Engineer: The target is CsgH, a curli-like amyloid fiber formation chaperone from Rhodobacterales: MRRLLSTLGLACTVLMSAGTSTATAQSAAAEISIIPTAQGVEIEGRVIGLDEGEVQAALTIVKSDSGGTSNLTQSRAIGIHRGERHVIGKTTLSIQPGGKLSVELSVTRDGAEIATAVSTFGP

The starting design is a nanobody, numbered sequentially along its chain: EVQLQASGGGLVQAGGSLRLSCAASRSDFSLPLYGWYRQAPGKQRELVASIFISGHTIYPDSVKGRFAISRDNAENTVYLQMNSLKPEDTAVYYCNTQDGDGKDFWGQGTQVTVSS

This is the structural model for those sequences.
Amino acid sequence: MRRLLSTLGLACTVLMSAGTSTATAQSAAAEISIIPTAQGVEIEGRVIGLDEGEVQAALTIVKSDSGGTSNLTQSRAIGIHRGERHVIGKTTLSIQPGGKLSVELSVTRDGAEIATAVSTFGP
Amino acid sequence: EVQLQASGGGLVQAGGSLRLSCAASRSDFSLPLYGWYRQAPGKQRELVASIFISGHTIYPDSVKGRFAISRDNAENTVYLQMNSLKPEDTAVYYCNTQDGDGKDFWGQGTQVTVSS
Repeated sequence: MRRLLSTLGLACTVLMSAGTSTATAQSAAAEISIIPTAQGVEIEGRVIGLDEGEVQAALTIVKSDSGGTSNLTQSRAIGIHRGERHVIGKTTLSIQPGGKLSVELSVTRDGAEIATAVSTFGP
Repeated sequence: EVQLQASGGGLVQAGGSLRLSCAASRSDFSLPLYGWYRQAPGKQRELVASIFISGHTIYPDSVKGRFAISRDNAENTVYLQMNSLKPEDTAVYYCNTQDGDGKDFWGQGTQVTVSS
């Protein structure tokens, strides 16, 4: 009679079972969005907690265009919790035609990188 | 505060190689971005190579395939291997890093001279 419990637990169990590819189980995930704006781009870095702990997160941007290269780094220590999203940085940059961006979000624990995302924009 | 010590410059024949190194003062964490820049007389300083903490690298077309940046995160040291050097590579080379607050730190320059 009681089949609903196994199906509901299946949704949760499927998520847990899908995590069985866990030879290097992640404690966090890193995500970058780059959205065109009228003035250039808006960049946002986010950390998604997959377990509990303290991590260091750094969002680093290298912009190259005809005016040269500029860099921006935003970093902070955060306490992650499973299922929480943490915005590490949100910034708007102007970009000249032909300009390029390289963006890294790096999450480290005890000096070791536990999650990373790299995204590029431009030609 | 971060202090940078760059070394490895010198005089080399065209087609030759040099390896530059830049050690940062030790800190409590790995620095997120290192770069090498160069400035020739009468020109603006230009990026030569950047490397993220992940090891992802960025090169302008003028040096791509000839130069290689690498980093040792445990020692906060960055290297620039320069191969197939040309007279146009003659410049003062500077290393740079950013801390987690985005503050830039620059090393003293090291002269690289490529004779034809």

How does it sit?

Analyst: It lies across the target's β-strands. Nanobody L33, F52 and I58 gather around target V62, CDR2 hydrogen-bonds to target E104, and CDR3 follows target N71 to S75. Framework Y37 and L47 meet target N71 and T69. These structures, and every outcome we discuss, are unverified predictions from a structural model.

Engineer: Taking that as the reference, what does L33→S do? This CDR1 leucine rests against target T60, V62 and N71.

Analyst: It is predicted to be strongly deleterious. No reliable pose emerges, probably because small, polar serine leaves that patch uncovered.

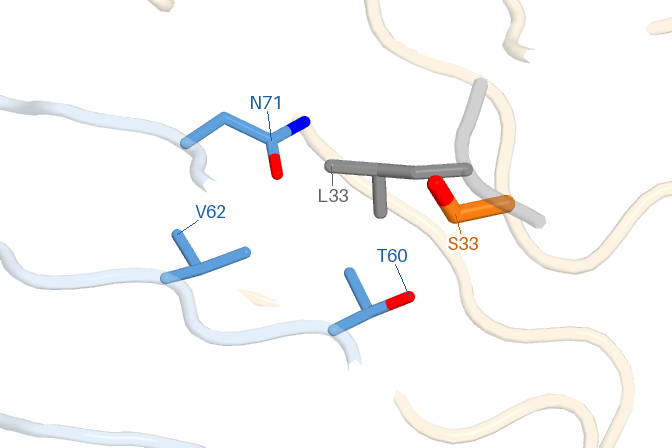
L33→S beside target T60, V62 and N71, with the old side chain gray, the new one orange and the target blue. In every panel, a dashed line is a polar contact in that particular model; the description keeps to bonds found in a majority of the models.

Engineer: And I53→P/Q98→N? The backbone of I53 bonds to target E104, while Q98 hydrogen-bonds to target N71 and T73.

Analyst: This design is predicted to bind far more weakly, with no settled pose. Proline lacks a backbone NH and asparagine has less reach than glutamine, so either could be responsible.

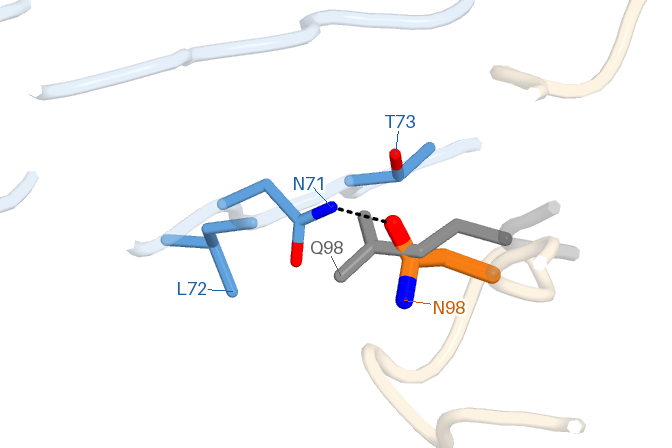
Q98→N with target N71, L72 and T73.

Engineer: What about L33→F, a larger side chain against target T60, V62 and N71?

Analyst: The predicted effect is severely deleterious. The model cannot place the nanobody with confidence. Since serine also fares badly, the site seems to need leucine's size and shape.

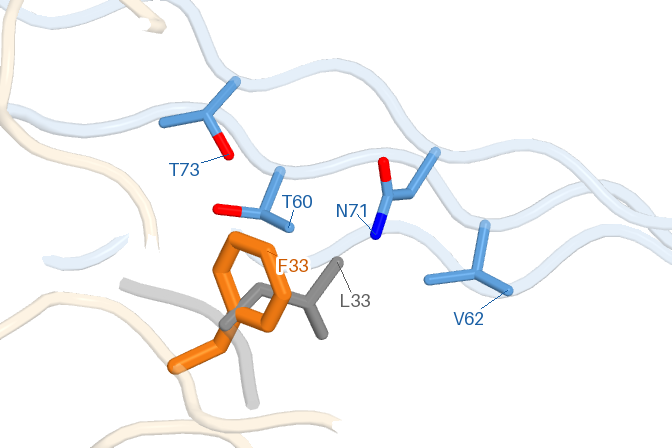
L33→F with target T60, V62, N71 and T73.

Engineer: Suppose it is L33→F/G100→V. Besides the leucine's packing, that involves a CDR3 glycine paired backbone to backbone with target S75.

Analyst: Again, much weaker binding is predicted, without a dependable pose. L33→F does that alone, so we learn little about valine.

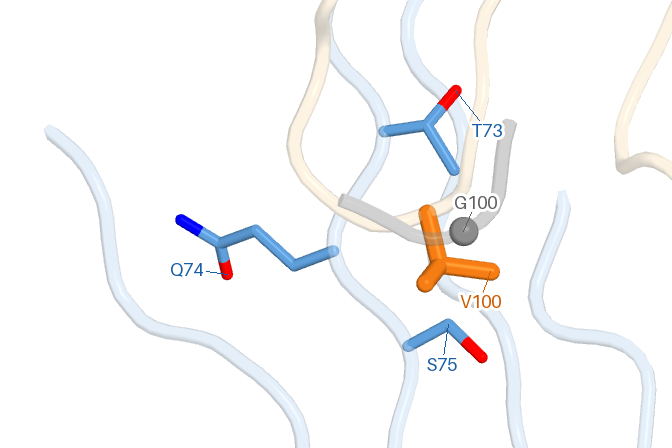
G100→V laid onto the earlier design's pose, near target T73, Q74 and S75.

Engineer: How about D99→S/G100→A? D99 only grazes target T73, and G100 has that backbone bond to target S75.

Analyst: The pair is predicted to be beneficial and becomes the reference. A100 keeps a backbone bond to S75, S99 still grazes T73, and nanobody Q98 gains packing and a backbone-directed hydrogen bond at target L72. The loop may settle differently, but neither substitution can be credited alone.

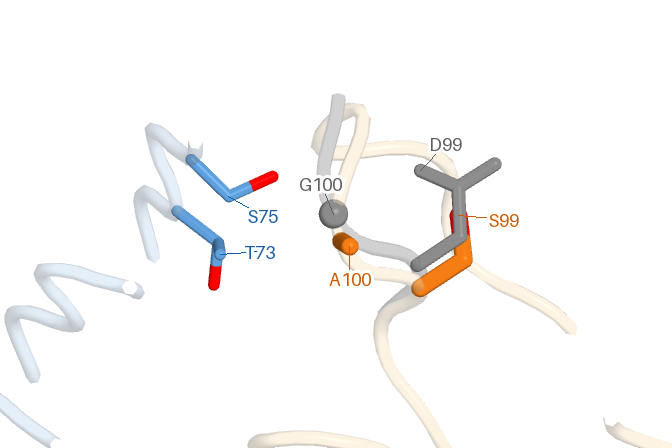
D99→S/G100→A with target T73 and S75.

Engineer: Then F52→I/A100→S? F52 covers target T60, V62 and S102 through E104, and A100 bonds to target S75.

Analyst: That is predicted to be highly deleterious, and the pose becomes uncertain. Losing the broad aromatic ring is the likelier cause, though the serine's effect isn't separated.

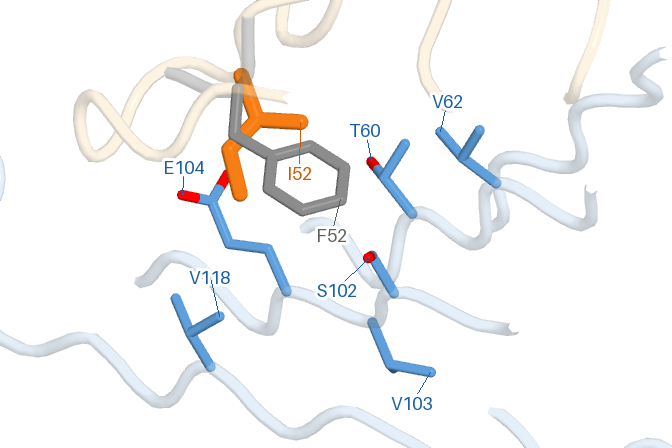
F52→I laid onto the earlier design's pose, with target T60, V62, S102, V103 and E104.

Engineer: What of P32→A/A100→Y? P32 leans on target T73, and A100 holds target S75 through its backbone.

Analyst: They are predicted to be neutral, so the reference stands. A32 still meets T73, while Y100 keeps the backbone bond and adds packing on target Q56, A58 and S75. There seems to be room for a ring, but the added contact brings no net gain.

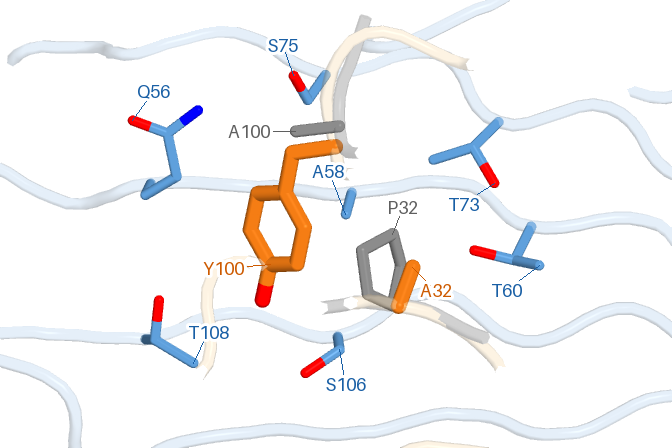
P32→A/A100→Y with target Q56, A58, T73 and S75.

Engineer: And I58→L, where isoleucine sits against target V62 and S102?

Analyst: It is predicted to bind more weakly. Leucine also reaches target K100 and L101, and nanobody H56 gains a bond to target S102. However, nanobody F52 loses target V103, and Q98 loses its bonds to the backbone of target N71 and L72. The different branching may shift the whole nanobody.

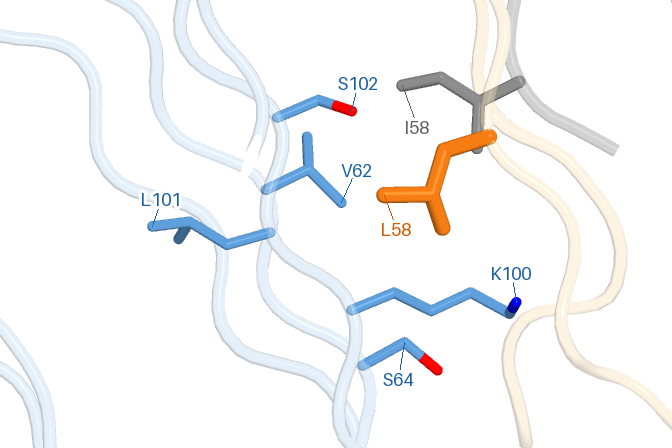
I58→L with target V62, K100, L101 and S102.

Engineer: What happens with S99→P/G102→S? In the reference, both nanobody residues just brush target T73.

Analyst: The predicted effect is neutral. P99 still brushes T73, and the new serine has no lasting contact. Nanobody D101 gains a backbone pairing with T73, while Q98 loses packing on target L72 and T73 and its bond to the T73 backbone. These changes may offset each other.

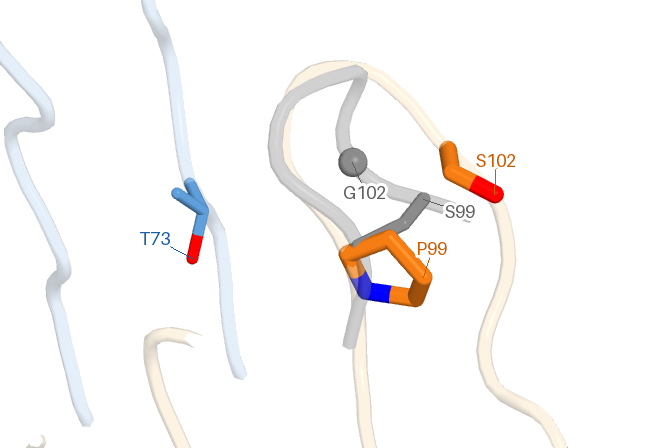
S99→P/G102→S with target T73.

Engineer: Consider L33→F/I58→F. Both old residues touch target V62, with L33 also on target T60 and N71, and I58 on target S102.

Analyst: This design is predicted to bind much more weakly and has no convincing pose. L33→F could account for that, leaving the ring at 58 unjudged.

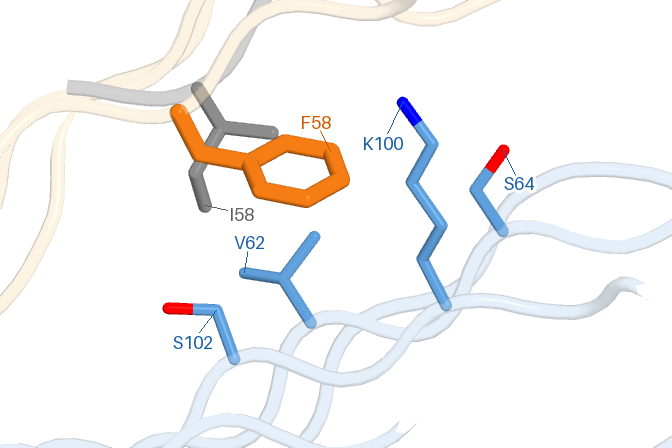
I58→F with target V62, S64, K100 and S102.

Engineer: And G102→S by itself, replacing the glycine that skims target T73?

Analyst: It is predicted to be neutral. The serine hydrogen-bonds to the T73 backbone, but a bond at the interface's edge may merely replace one to water.

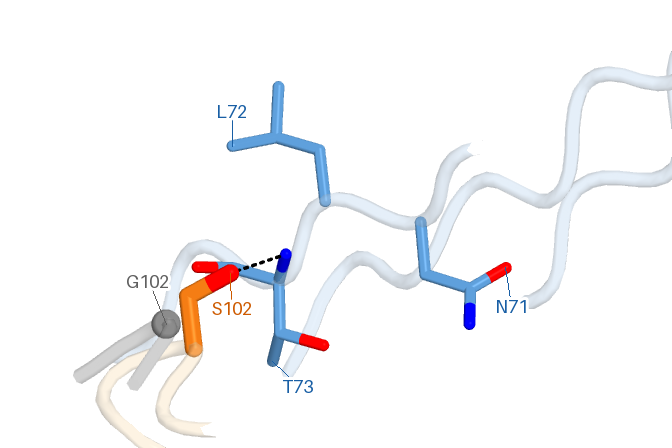
G102→S with target N71, L72 and T73.

Engineer: What does H56→Y do? That CDR2 histidine lies against target V118.

Analyst: The design is predicted to bind more tightly, making it the new reference. Tyrosine touches the same V118, so no new partner explains the gain. Its larger ring may cover the nonpolar valine better.

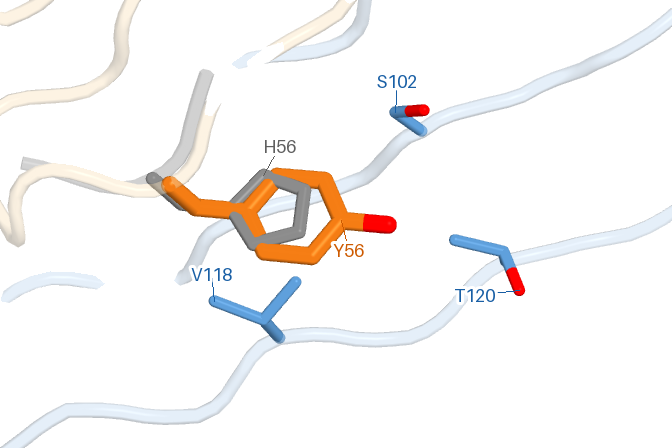
H56→Y with target S102, V118 and T120.

Engineer: How about F52→Y/S54→G? F52 spans target T60, V62 and S102 through E104, and S54 bonds to E104 by backbone and side chain.

Analyst: Together they are predicted to be strongly deleterious, leaving no trustworthy pose. Tyrosine may force a hydroxyl into a snug site, and glycine removes a hydroxyl that bonds to the glutamate. Either could matter.

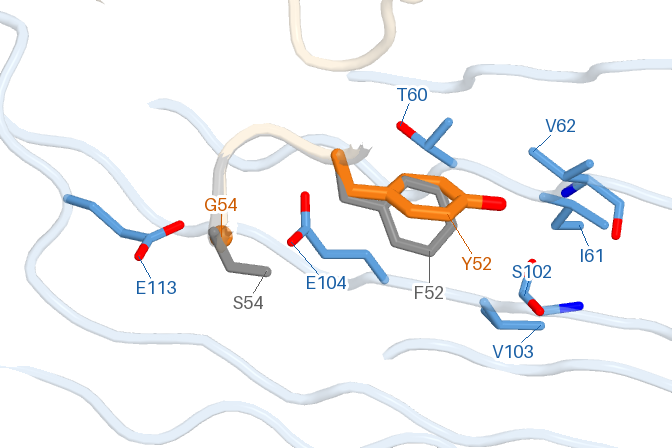
F52→Y/S54→G laid onto the earlier design's pose, with target T60, V62, S102, V103 and E104.

Engineer: And I58→L/G102→A? I58 contacts target V62 and S102, while nanobody G102 hardly meets target T73.

Analyst: Far weaker binding is predicted, with the placement unresolved. I58→L is already unfavorable alone, though less so. The alanine may add to that, but without a pose the cause is unclear.

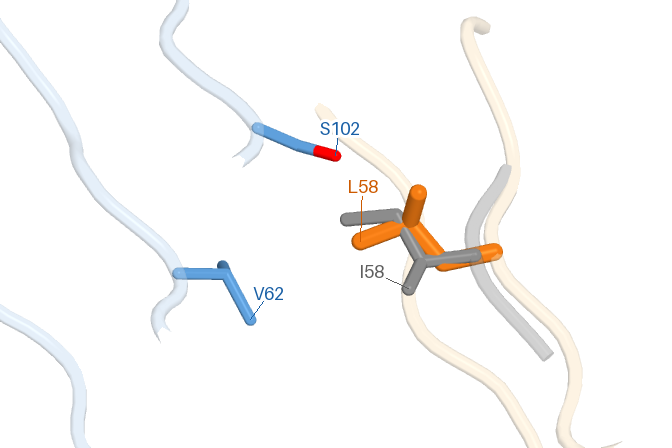
I58→L with target V62 and S102.

Engineer: What about I53→L/A100→G? I53 has its backbone bond to target E104 and now packs against target S106, and A100 bonds to target S75.

Analyst: This pair is predicted to be beneficial and is carried forward as the reference. L53 keeps the E104 bond without the S106 packing. G100 regains backbone pairing with S75, while nanobody Q98 loses its bond to target L72. The pairing may help, but the contacts don't settle which substitution is responsible.

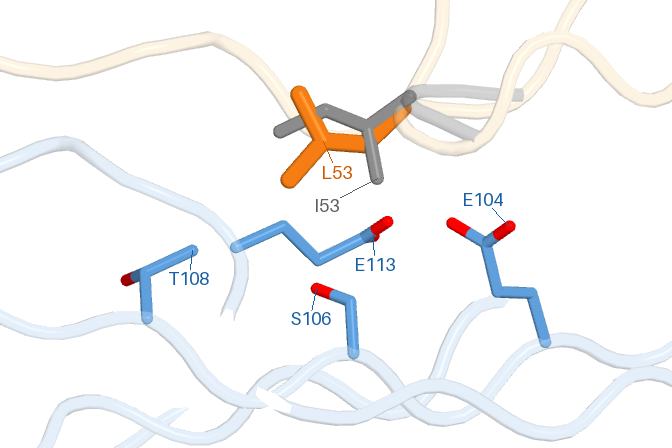
I53→L with target E104, S106, T108 and E113.

Engineer: And Q98→S? The glutamine packs along target N71, L72 and T73, bonding to the N71 and T73 backbone and the T73 side chain.

Analyst: It is predicted to be severely deleterious. Serine makes only glancing contact with N71 and T73, and is probably too short to maintain those bonds.

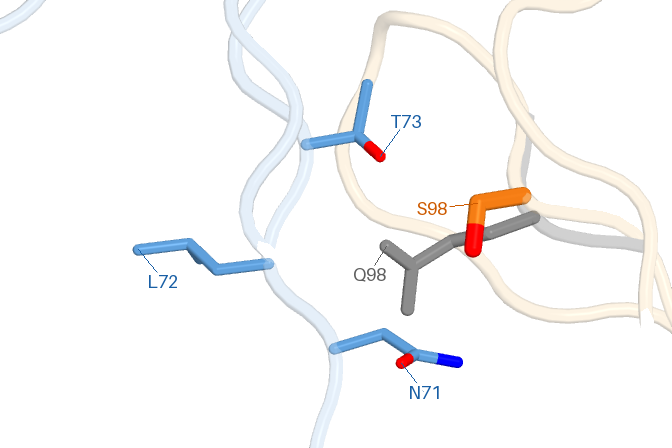
Q98→S with target N71, L72 and T73.

Engineer: Which design is best overall?

Analyst: The one carrying I53→L/H56→Y/D99→S, with glycine restored at 100. It has a confidently modelled interface and is predicted to bind far more tightly than the start: EVQLQASGGGLVQAGGSLRLSCAASRSDFSLPLYGWYRQAPGKQRELVASIFLSGYTIYPDSVKGRFAISRDNAENTVYLQMNSLKPEDTAVYYCNTQSGDGKDFWGQGTQVTVSS

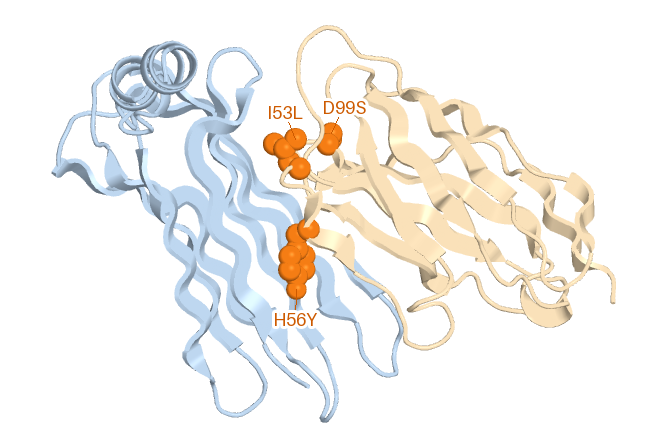
The final complex, with the target pale blue, the nanobody pale orange and side chains that differ from the start as orange spheres.

Engineer: So what does this target want from a binder?

Analyst: The predictions favor closely fitted nonpolar side chains around target T60 and V62: nanobody L33, I58 and probably F52, which is only changed in pairs. They favor a long polar Q98 along target N71 to T73, and tyrosine at 56 over target V118. The best design also keeps hydrogen bonds from nanobody 53 and S54 to target E104, and from the backbone at 100 to target S75.

Nanobody positions 32, 99, 100 and 102 appear more tolerant, although added contacts there need not help. The predictions argue against serine or phenylalanine at 33, leucine at 58 and shortening Q98. Proline at 53, glycine at 54 and replacements for F52 remain suspect, on evidence from paired substitutions only.